# Side-chain swaps in a nanobody against a Crocinitomix four-helix bundle protein

The target was a four-helix bundle protein from Crocinitomix.

Target sequence: MNLNKALLQSKIETRYHSRELIKAVFIATENFLKADQEQFGPLLRKKALGISSYLTHGTVKSNVEEQKEDFIIVMGELRELLKLITIANHLGYTSDKDKAIVRLGISTLINSLDKLVILLGGFEPKS

Starting nanobody, numbered sequentially along the chain: QVQLQESGGGLVQAGGSLRLSCAASGNEFGNFAMGWYRQAPGKEREFVAAINVDGITKYADSVKGRFTISRDNAKNTVYLQMNSLKPEDTAVYYCASWFFGYWGQGTQVTVSS

Predicted structure:
């Protein structure tokens, strides 16, 4: 498989996983076990939509450094989403099953982004 | 939080071999992609090799065919087997996770002629 085809396939795959994460978050918030007085639902859904938006924006750029900047933002947002779903679960809003599904979606997307960055020419971590 | 610890550096004669290890601890997401970088005195840090959780690898042209990156997911450890070492390979070698911003402290590799 040539590099250009592998890169395109990896970008398509990564965007697919971001959409699956959106679905998992929307299902989890739809299935909340009690009244959402803390407004976790809108917050979680906005975060998931934002992650997909930043990721899609990064994948259409041609400049590798600009892509990496967007993907750094996506990573930070994924860490925040994990924190929020964990808090919501501890407060009794989500079932353990729905939290686990969201967490799996986060992990899957992280691993897909790691593959994409490798195909883009490697790692230059900021300190 | 994640900590990365390199080991396996040292002094070796040209043509020799070394094996570097990078052990990760405290990872909330399990295994993640890892890379090796190196920095010689007076030079910019440069990419050496990377591997993701599925074993997909990438190498800098300067090390291709001589270095092999591998991982043991059960130990959350990544290895860099360095064969046919040259004096030009002398550097501090760092392992890192680009997405998480984690860096190890570095391990010195010195290749004498």
């Amino acid at each position: 498989m040539n590099l250009n085809k592998a890169l395109l396939q990896s970008k398509i795959e990564t965007r697919y996983h971001s959409r699956e994460l959106i679905k998992a978050v929307f299902i989890a918030t739809e299935n909340f076990l009690k009244a959402d007085q803390e407004q976790f639902g809108p917050l979680l859904r906005k975060k998931a939509l934002g992650i997909s938006s930043y990721l899609t924006h990064g994948t259409v750029k041609s400049n590798v450094e600009e892509q990496k900047e967007d993907f750094i933002i996506v990573m930070g947002e994924l860490r925040e989403l994990l924190k929020l779903i964990t808090i919501a679960n501890h407060l009794g809003y989500t079932s353990d099953k729905d939290k686990a599904i969201v967490r799996l979606g986060i992990s899957t997307l992280i691993n897909s982004l790691d593959k994409l960055v490798i195909l883009l020419g490697g790692f230059e971590p900021k300190s | 939080q994640v900590q990365l610890q390199e080991s396996g550096g040292g002094l070796v004669q040209a043509g020799g071999s070394l094996r570097l290890s990078c052990a990760a601890s405290g990872n909330e997401f399990g295994n993640f992609a890892m890379g090796w970088y190196r920095q010689a005195p007076g030079k910019e840090r440069e990419f050496v090799a990377a591997i993701n959780v599925d074993g997909i690898t990438k190498y800098a042209d300067s090390v291709k065919g001589r270095f092999t990156i591998s991982r043991d997911n059960a130990k959350n450890t990544v290895y860099l087997q360095m064969n046919s070492l040259k004096p030009e390979d002398t550097a501090v070698y760092y392992c890192a996770s680009w997405f998480f911003g984690y860096w190890g402290q570095g391990t010195q590799v010195t290749v004498s002629s």

All structures and binding outcomes here were computed, not measured.

## I51L+I56F

With I51L+I56F in CDR2, the binder was predicted to hold the target more tightly than the starting design did. Ile56 had packed against the target's Lys115, and Phe56 extended that contact to Ile118 and Leu119. Position 51 only grazed target Ile118 with either side chain. Broader hydrophobic coverage by the ring was the likelier cause, though the swaps were not tested separately. This variant became the running best.

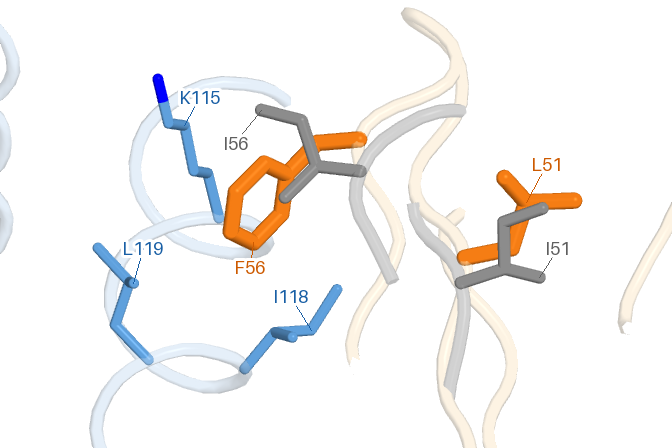
I56F and I51L near target Lys115, Ile118 and Leu119, with old side chains gray, new ones orange and target residues blue. Dashes in these pictures mark polar contacts in a single prediction; some don't hold up in repeat predictions, and the text doesn't count them.

## W98V

W98V left the binder about as sticky toward the target as the running best, by prediction. In CDR3, valine kept the tryptophan's contacts with target Val117 and Ile118 but lost Phe123. The neighboring binder Phe99 traded target Arg79 and Ile110 for Phe71, Leu113 and Val117, which may have compensated. Trp98 stayed.

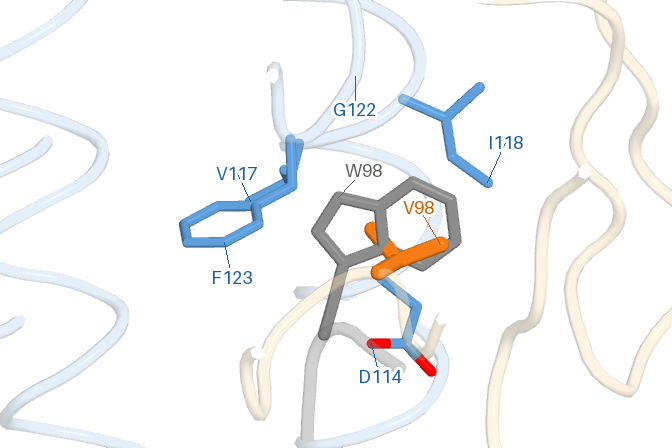
W98V with target Asp114, Val117, Ile118, Gly122 and Phe123.

## E28I

The E28I variant brought no real gain or loss in predicted binding. Glu28 in CDR1 had rested against target Leu82, whereas isoleucine found no steady partner. Elsewhere, binder Phe29 picked up target Arg103 and binder Trp103 picked up Ser127. The glutamate's contact seemed dispensable, but the swap was not kept.

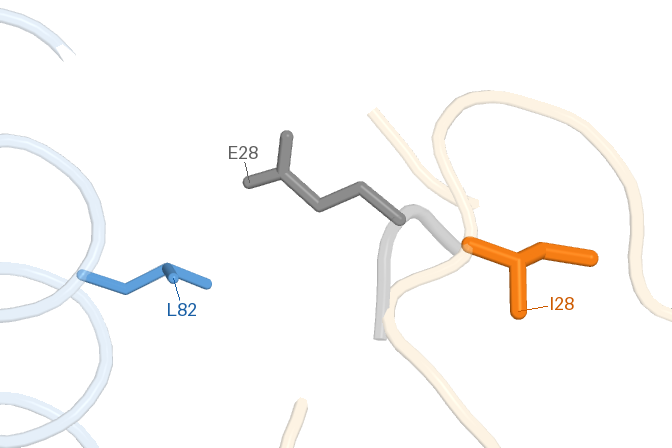
E28I beside target Leu82.

## F32W+D54L+K58R

In this binder, F32W+D54L+K58R sharply reduced predicted binding. Beforehand, Phe32 had brushed target Asp114, Asp54 had lacked a stable contact, and Lys58 had lain against target Ile118. The variant could not be placed reliably on the target, so whether added bulk or lost charge was responsible remained unknown. It was discarded.

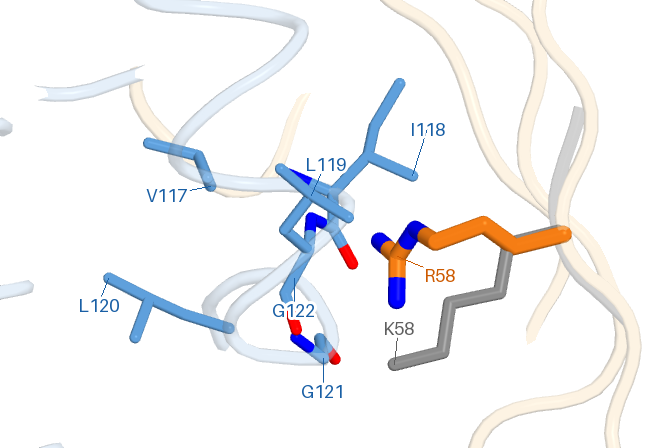
K58R laid onto the earlier design's pose, near target residues Val117 through Gly122.

## F29W+F32L+A33S

Predicted affinity fell for F29W+F32L+A33S. These CDR1 swaps altered Phe29, which had covered the target's hydrophobic Leu82, Ile106 and Ile110, along with Phe32 and Ala33 at target Asp114. Ala33 had both packed against that aspartate and formed a backbone hydrogen bond to it. No dependable model of the complex emerged to single out a cause, and the running best stood.

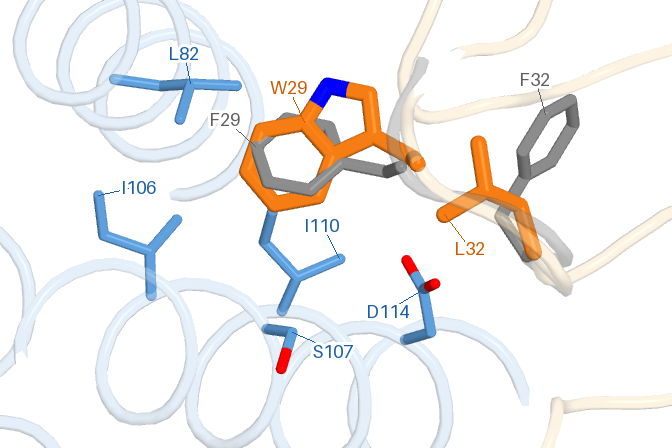
F29W and F32L with target Leu82, Ile106, Ser107, Ile110 and Asp114.

## W98I

Once W98I was introduced, the binder was expected to bind more loosely. The swap removed the indole that had lain on target Val117, Ile118 and Phe123, and the variant's placement was uncertain. Because the still smaller valine had been tolerated, lost bulk alone could not account for this, and the contacts offered no other explanation. Tryptophan was retained.

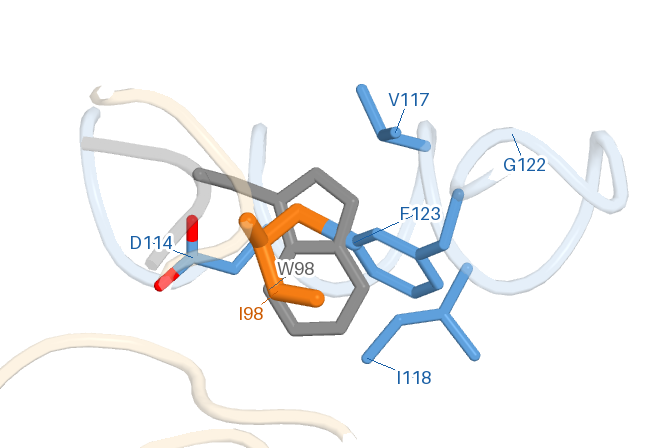
W98I with target Asp114, Val117, Ile118, Gly122 and Phe123.

## A33F+A50V+N52L

A33F+A50V+N52L made the binder far less sticky toward the target in the prediction. Ala33 had sat against target Asp114 and Ala50 against Ile118, while Asn52 had skimmed both, along with Asn111 and Lys115. Enlarging two alanines that already touched the helix may have crowded it, but there was no trustworthy structure to check. None of the swaps was carried forward.

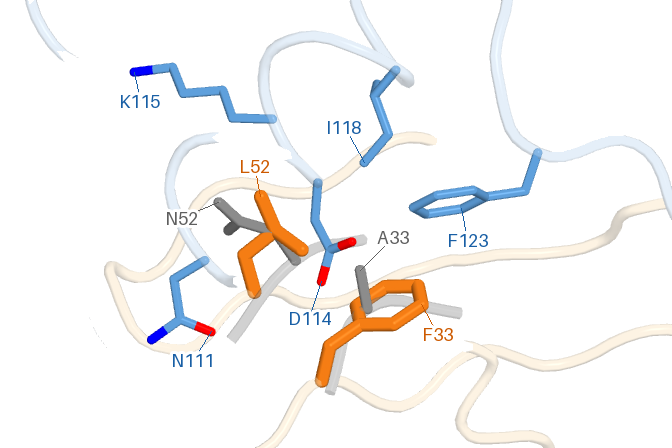
N52L and A33F with target Asn111, Asp114, Lys115, Ile118 and Phe123.

## F29E+F56V+F100L

The F29E+F56V+F100L variant was predicted to bind worse and was dropped. It removed the binder's rings from the target's Leu82 patch, from Lys115, Ile118 and Leu119, and from Arg79, respectively. A charged glutamate would suit the hydrophobic patch poorly, and valine would cover less surface than phenylalanine. With no settled binding geometry, neither explanation could be confirmed.

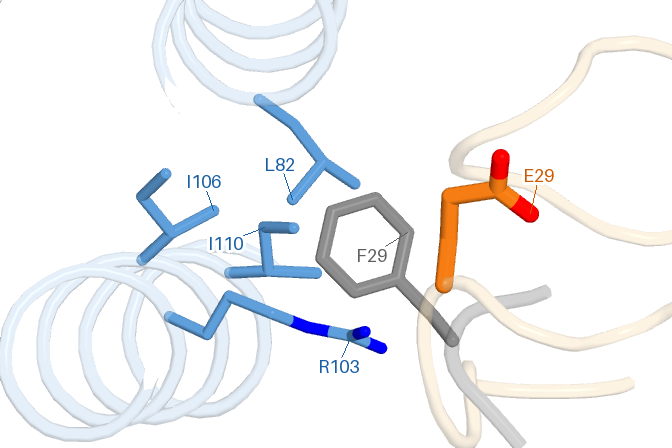
F29E with target Leu82, Arg103, Ile106 and Ile110.

## A33Y+F99N

In this binder, A33Y+F99N weakened predicted binding. Tyr33 preserved the backbone hydrogen bond to target Asp114 and also reached Ile118. Phe99 had packed on target Met75, Arg79 and Ile110, with a backbone hydrogen bond to Arg79, but Asn99 kept only Met75. Binder Trp98 exchanged target Ile118 for Phe71, Met75 and Leu113. Losing the ring at 99 was a plausible cost, although tyrosine could have contributed, and the pair was set aside.

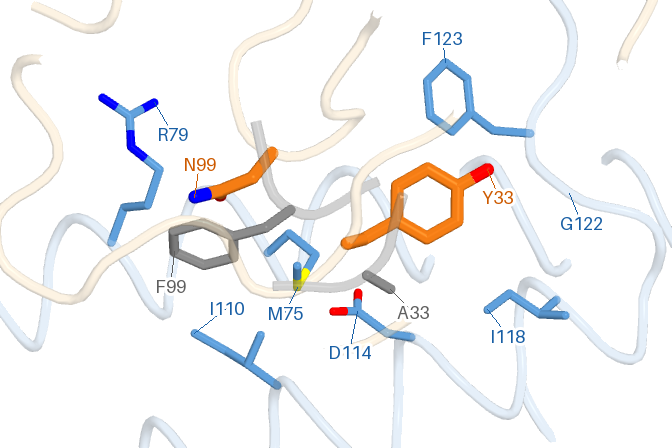
F99N and A33Y with target Met75, Arg79, Ile110, Asp114, Ile118 and Phe123.

## A33N

Predicted affinity dropped steeply for A33N, and the binder no longer had a well-defined position on the target. This swap isolated position 33, where alanine had fitted against target Asp114. Its hydrogen bond came from the backbone and needed no polar side chain. The result suggested that a small residue suited this close approach, consistent with the earlier variants carrying serine, phenylalanine or tyrosine there. Ala33 remained.

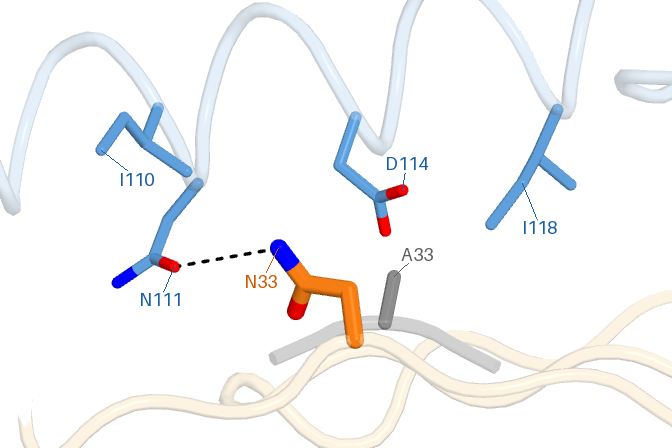
A33N with target Ile110, Asn111, Asp114 and Ile118.

## K58G

Once K58G was made, the binder was predicted to bind far more tightly. Lys58 in CDR2 had packed on target Ile118, which glycine hardly touched. The new contacts arose in the binder's framework, where Phe47 met target Gly121 and Gly122, and Tyr37 regained Pro125. Removing the long, charged side chain probably let the framework settle against the loop beyond the target's helix. This variant became the running best.

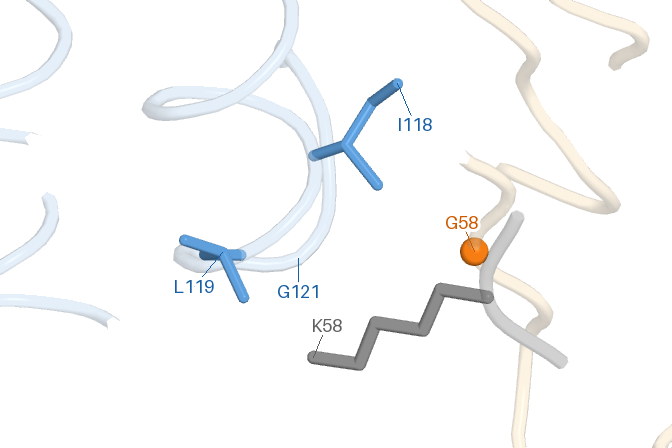
K58G with target Ile118, Leu119 and Gly121.

## D54S

By prediction, D54S rendered the binder neither appreciably more nor less sticky. Asp54 in CDR2 had made no lasting contact, while serine hydrogen-bonded to target Asn111 through both backbone and side chain. Binder Phe99 meanwhile lost target Leu82. Exposed hydrogen bonds compete with water, which may explain why the new ones added little. The aspartate was kept.

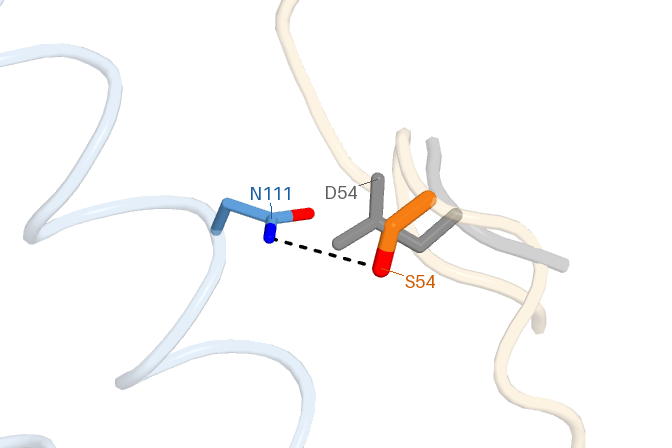
D54S beside target Asn111.

## F29W+L51F+F56Y

The F29W+L51F+F56Y variant was predicted to bind much worse and was rejected. Trp29 held target Leu82 and Ile106 and gained Ile110, but lost the contacts Phe29 had been making with Arg103 and Ser107. Binder Phe99 also lost Leu82. Phe51 grazed target Ile118 as leucine had, and Tyr56 touched the same residues as Phe56. These modest shifts did not explain so large a decline.

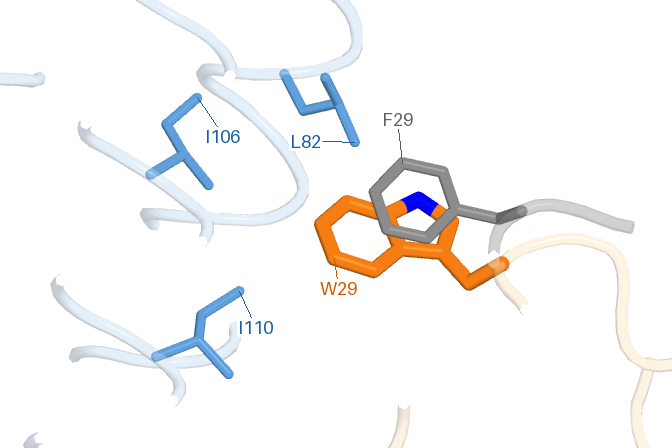
F29W with target Leu82, Ile106 and Ile110, the old binder laid onto the new pose.

## N52H+F56R

In this binder, N52H+F56R greatly reduced predicted binding and left no convincing arrangement of the complex. Asn52 had by then been hydrogen-bonding to the backbone of target Asn111, and Phe56 had covered Lys115, Ile118 and Leu119. Arginine would bring a positive charge near that lysine, and histidine might fit the helix poorly, but their effects could not be separated. Neither was kept.

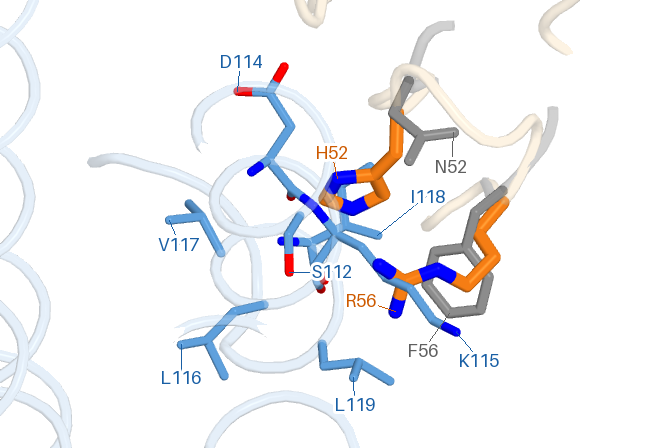
F56R and N52H laid onto the earlier design's pose, near target Ser112 and Asp114 through Leu119.

## M34I

Predicted affinity went down for M34I. Neither residue made steady contact with the target, so the interface gave no explanation. This position usually points into a nanobody's core, where a branched side chain might have disturbed the support for CDR1 and the adjacent Ala33. Met34 stayed.

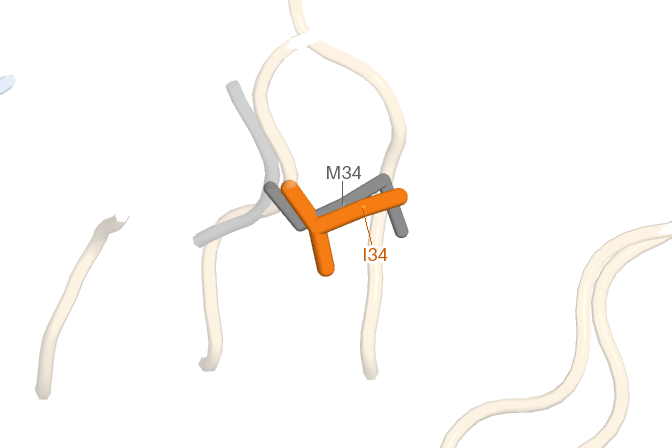
M34I, with no target residue close enough to be drawn.

## N31E+F32G+N52T

With N31E+F32G+N52T in place, the binder was predicted to bind more tightly. Position 31 moved from a glancing contact with target Asn111 to one with Ser107. Phe32 had packed on target Ser107, Ile110 and Asn111, whereas glycine only brushed Ile110 and Asp114. Thr52 gave up the hydrogen bond to Asn111 and packed on target Asp114 and Lys115.

Binder Asp54 now engaged Asn111 through packing and a backbone hydrogen bond, while binder Phe99 lost Leu82. Removing the ring may have made room for CDR2 against the helix, though no swap could be credited alone. This variant became the running best.

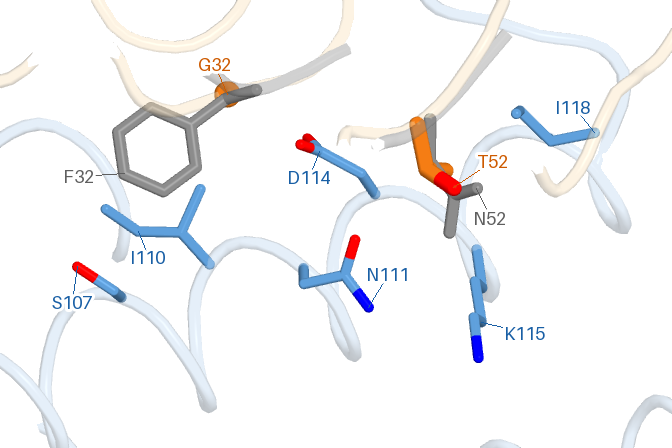
N52T and F32G with target Ser107, Ile110, Asn111, Asp114, Lys115 and Ile118.

## The resulting design

The best design overall carried N31E+F32G+I51L+N52T+I56F+K58G. It had a confidently modelled interface and was predicted to bind far better than the starting nanobody.

Final sequence: QVQLQESGGGLVQAGGSLRLSCAASGNEFGEGAMGWYRQAPGKEREFVAALTVDGFTGYADSVKGRFTISRDNAKNTVYLQMNSLKPEDTAVYYCASWFFGYWGQGTQVTVSS

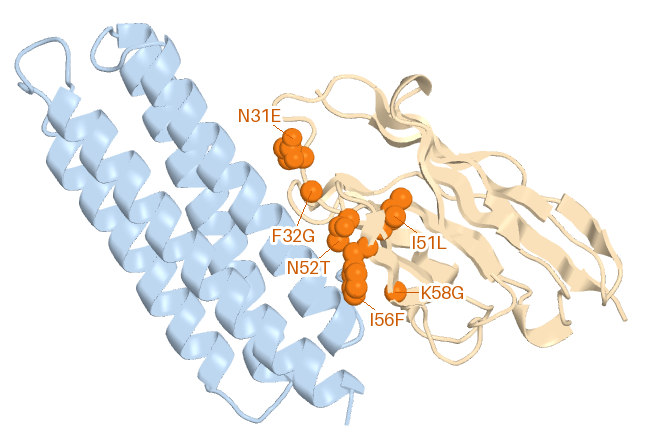
The whole final complex, with the target pale blue, the binder pale orange and side chains that differ from the start as orange spheres.

## What this target wants from a binder

The predictions favored aromatic residues over the target's hydrophobic surfaces. Binder Phe29 covered target Leu82, Ile106 and Ile110, Phe99 covered Met75, Leu78 and Arg79, and Phe56 covered Lys115, Ile118 and Leu119. Binder Trp98 lay over Val117, Ile118 and Phe123, although valine was tolerated there.

Close to the helix, they favored compact binder residues: Ala33 with its backbone bond to target Asp114, Ala50 against Ile118 and, as part of a joint change, Gly32 and Thr52. Gly58 gave the largest predicted gain, apparently by letting the framework meet the target's loop, where binder Tyr37, Arg45, Phe47 and Trp103 ended up against Gly121, Gly122, Phe123 and Pro125. The polar site at target Asn111 was served by hydrogen bonds from binder Val53's backbone and from Asp54, which also formed a salt bridge with target Lys115.

The single swaps argued against asparagine at binder position 33, isoleucine at 34 or 98, and keeping lysine at 58. The combined swaps, less conclusively, argued against enlarging Ala33, Ala50 or Phe29, and against putting charged or small polar residues at 29, 56 or 99. Extra contacts alone did not ensure better predicted binding, and making room appeared to matter as much as filling it.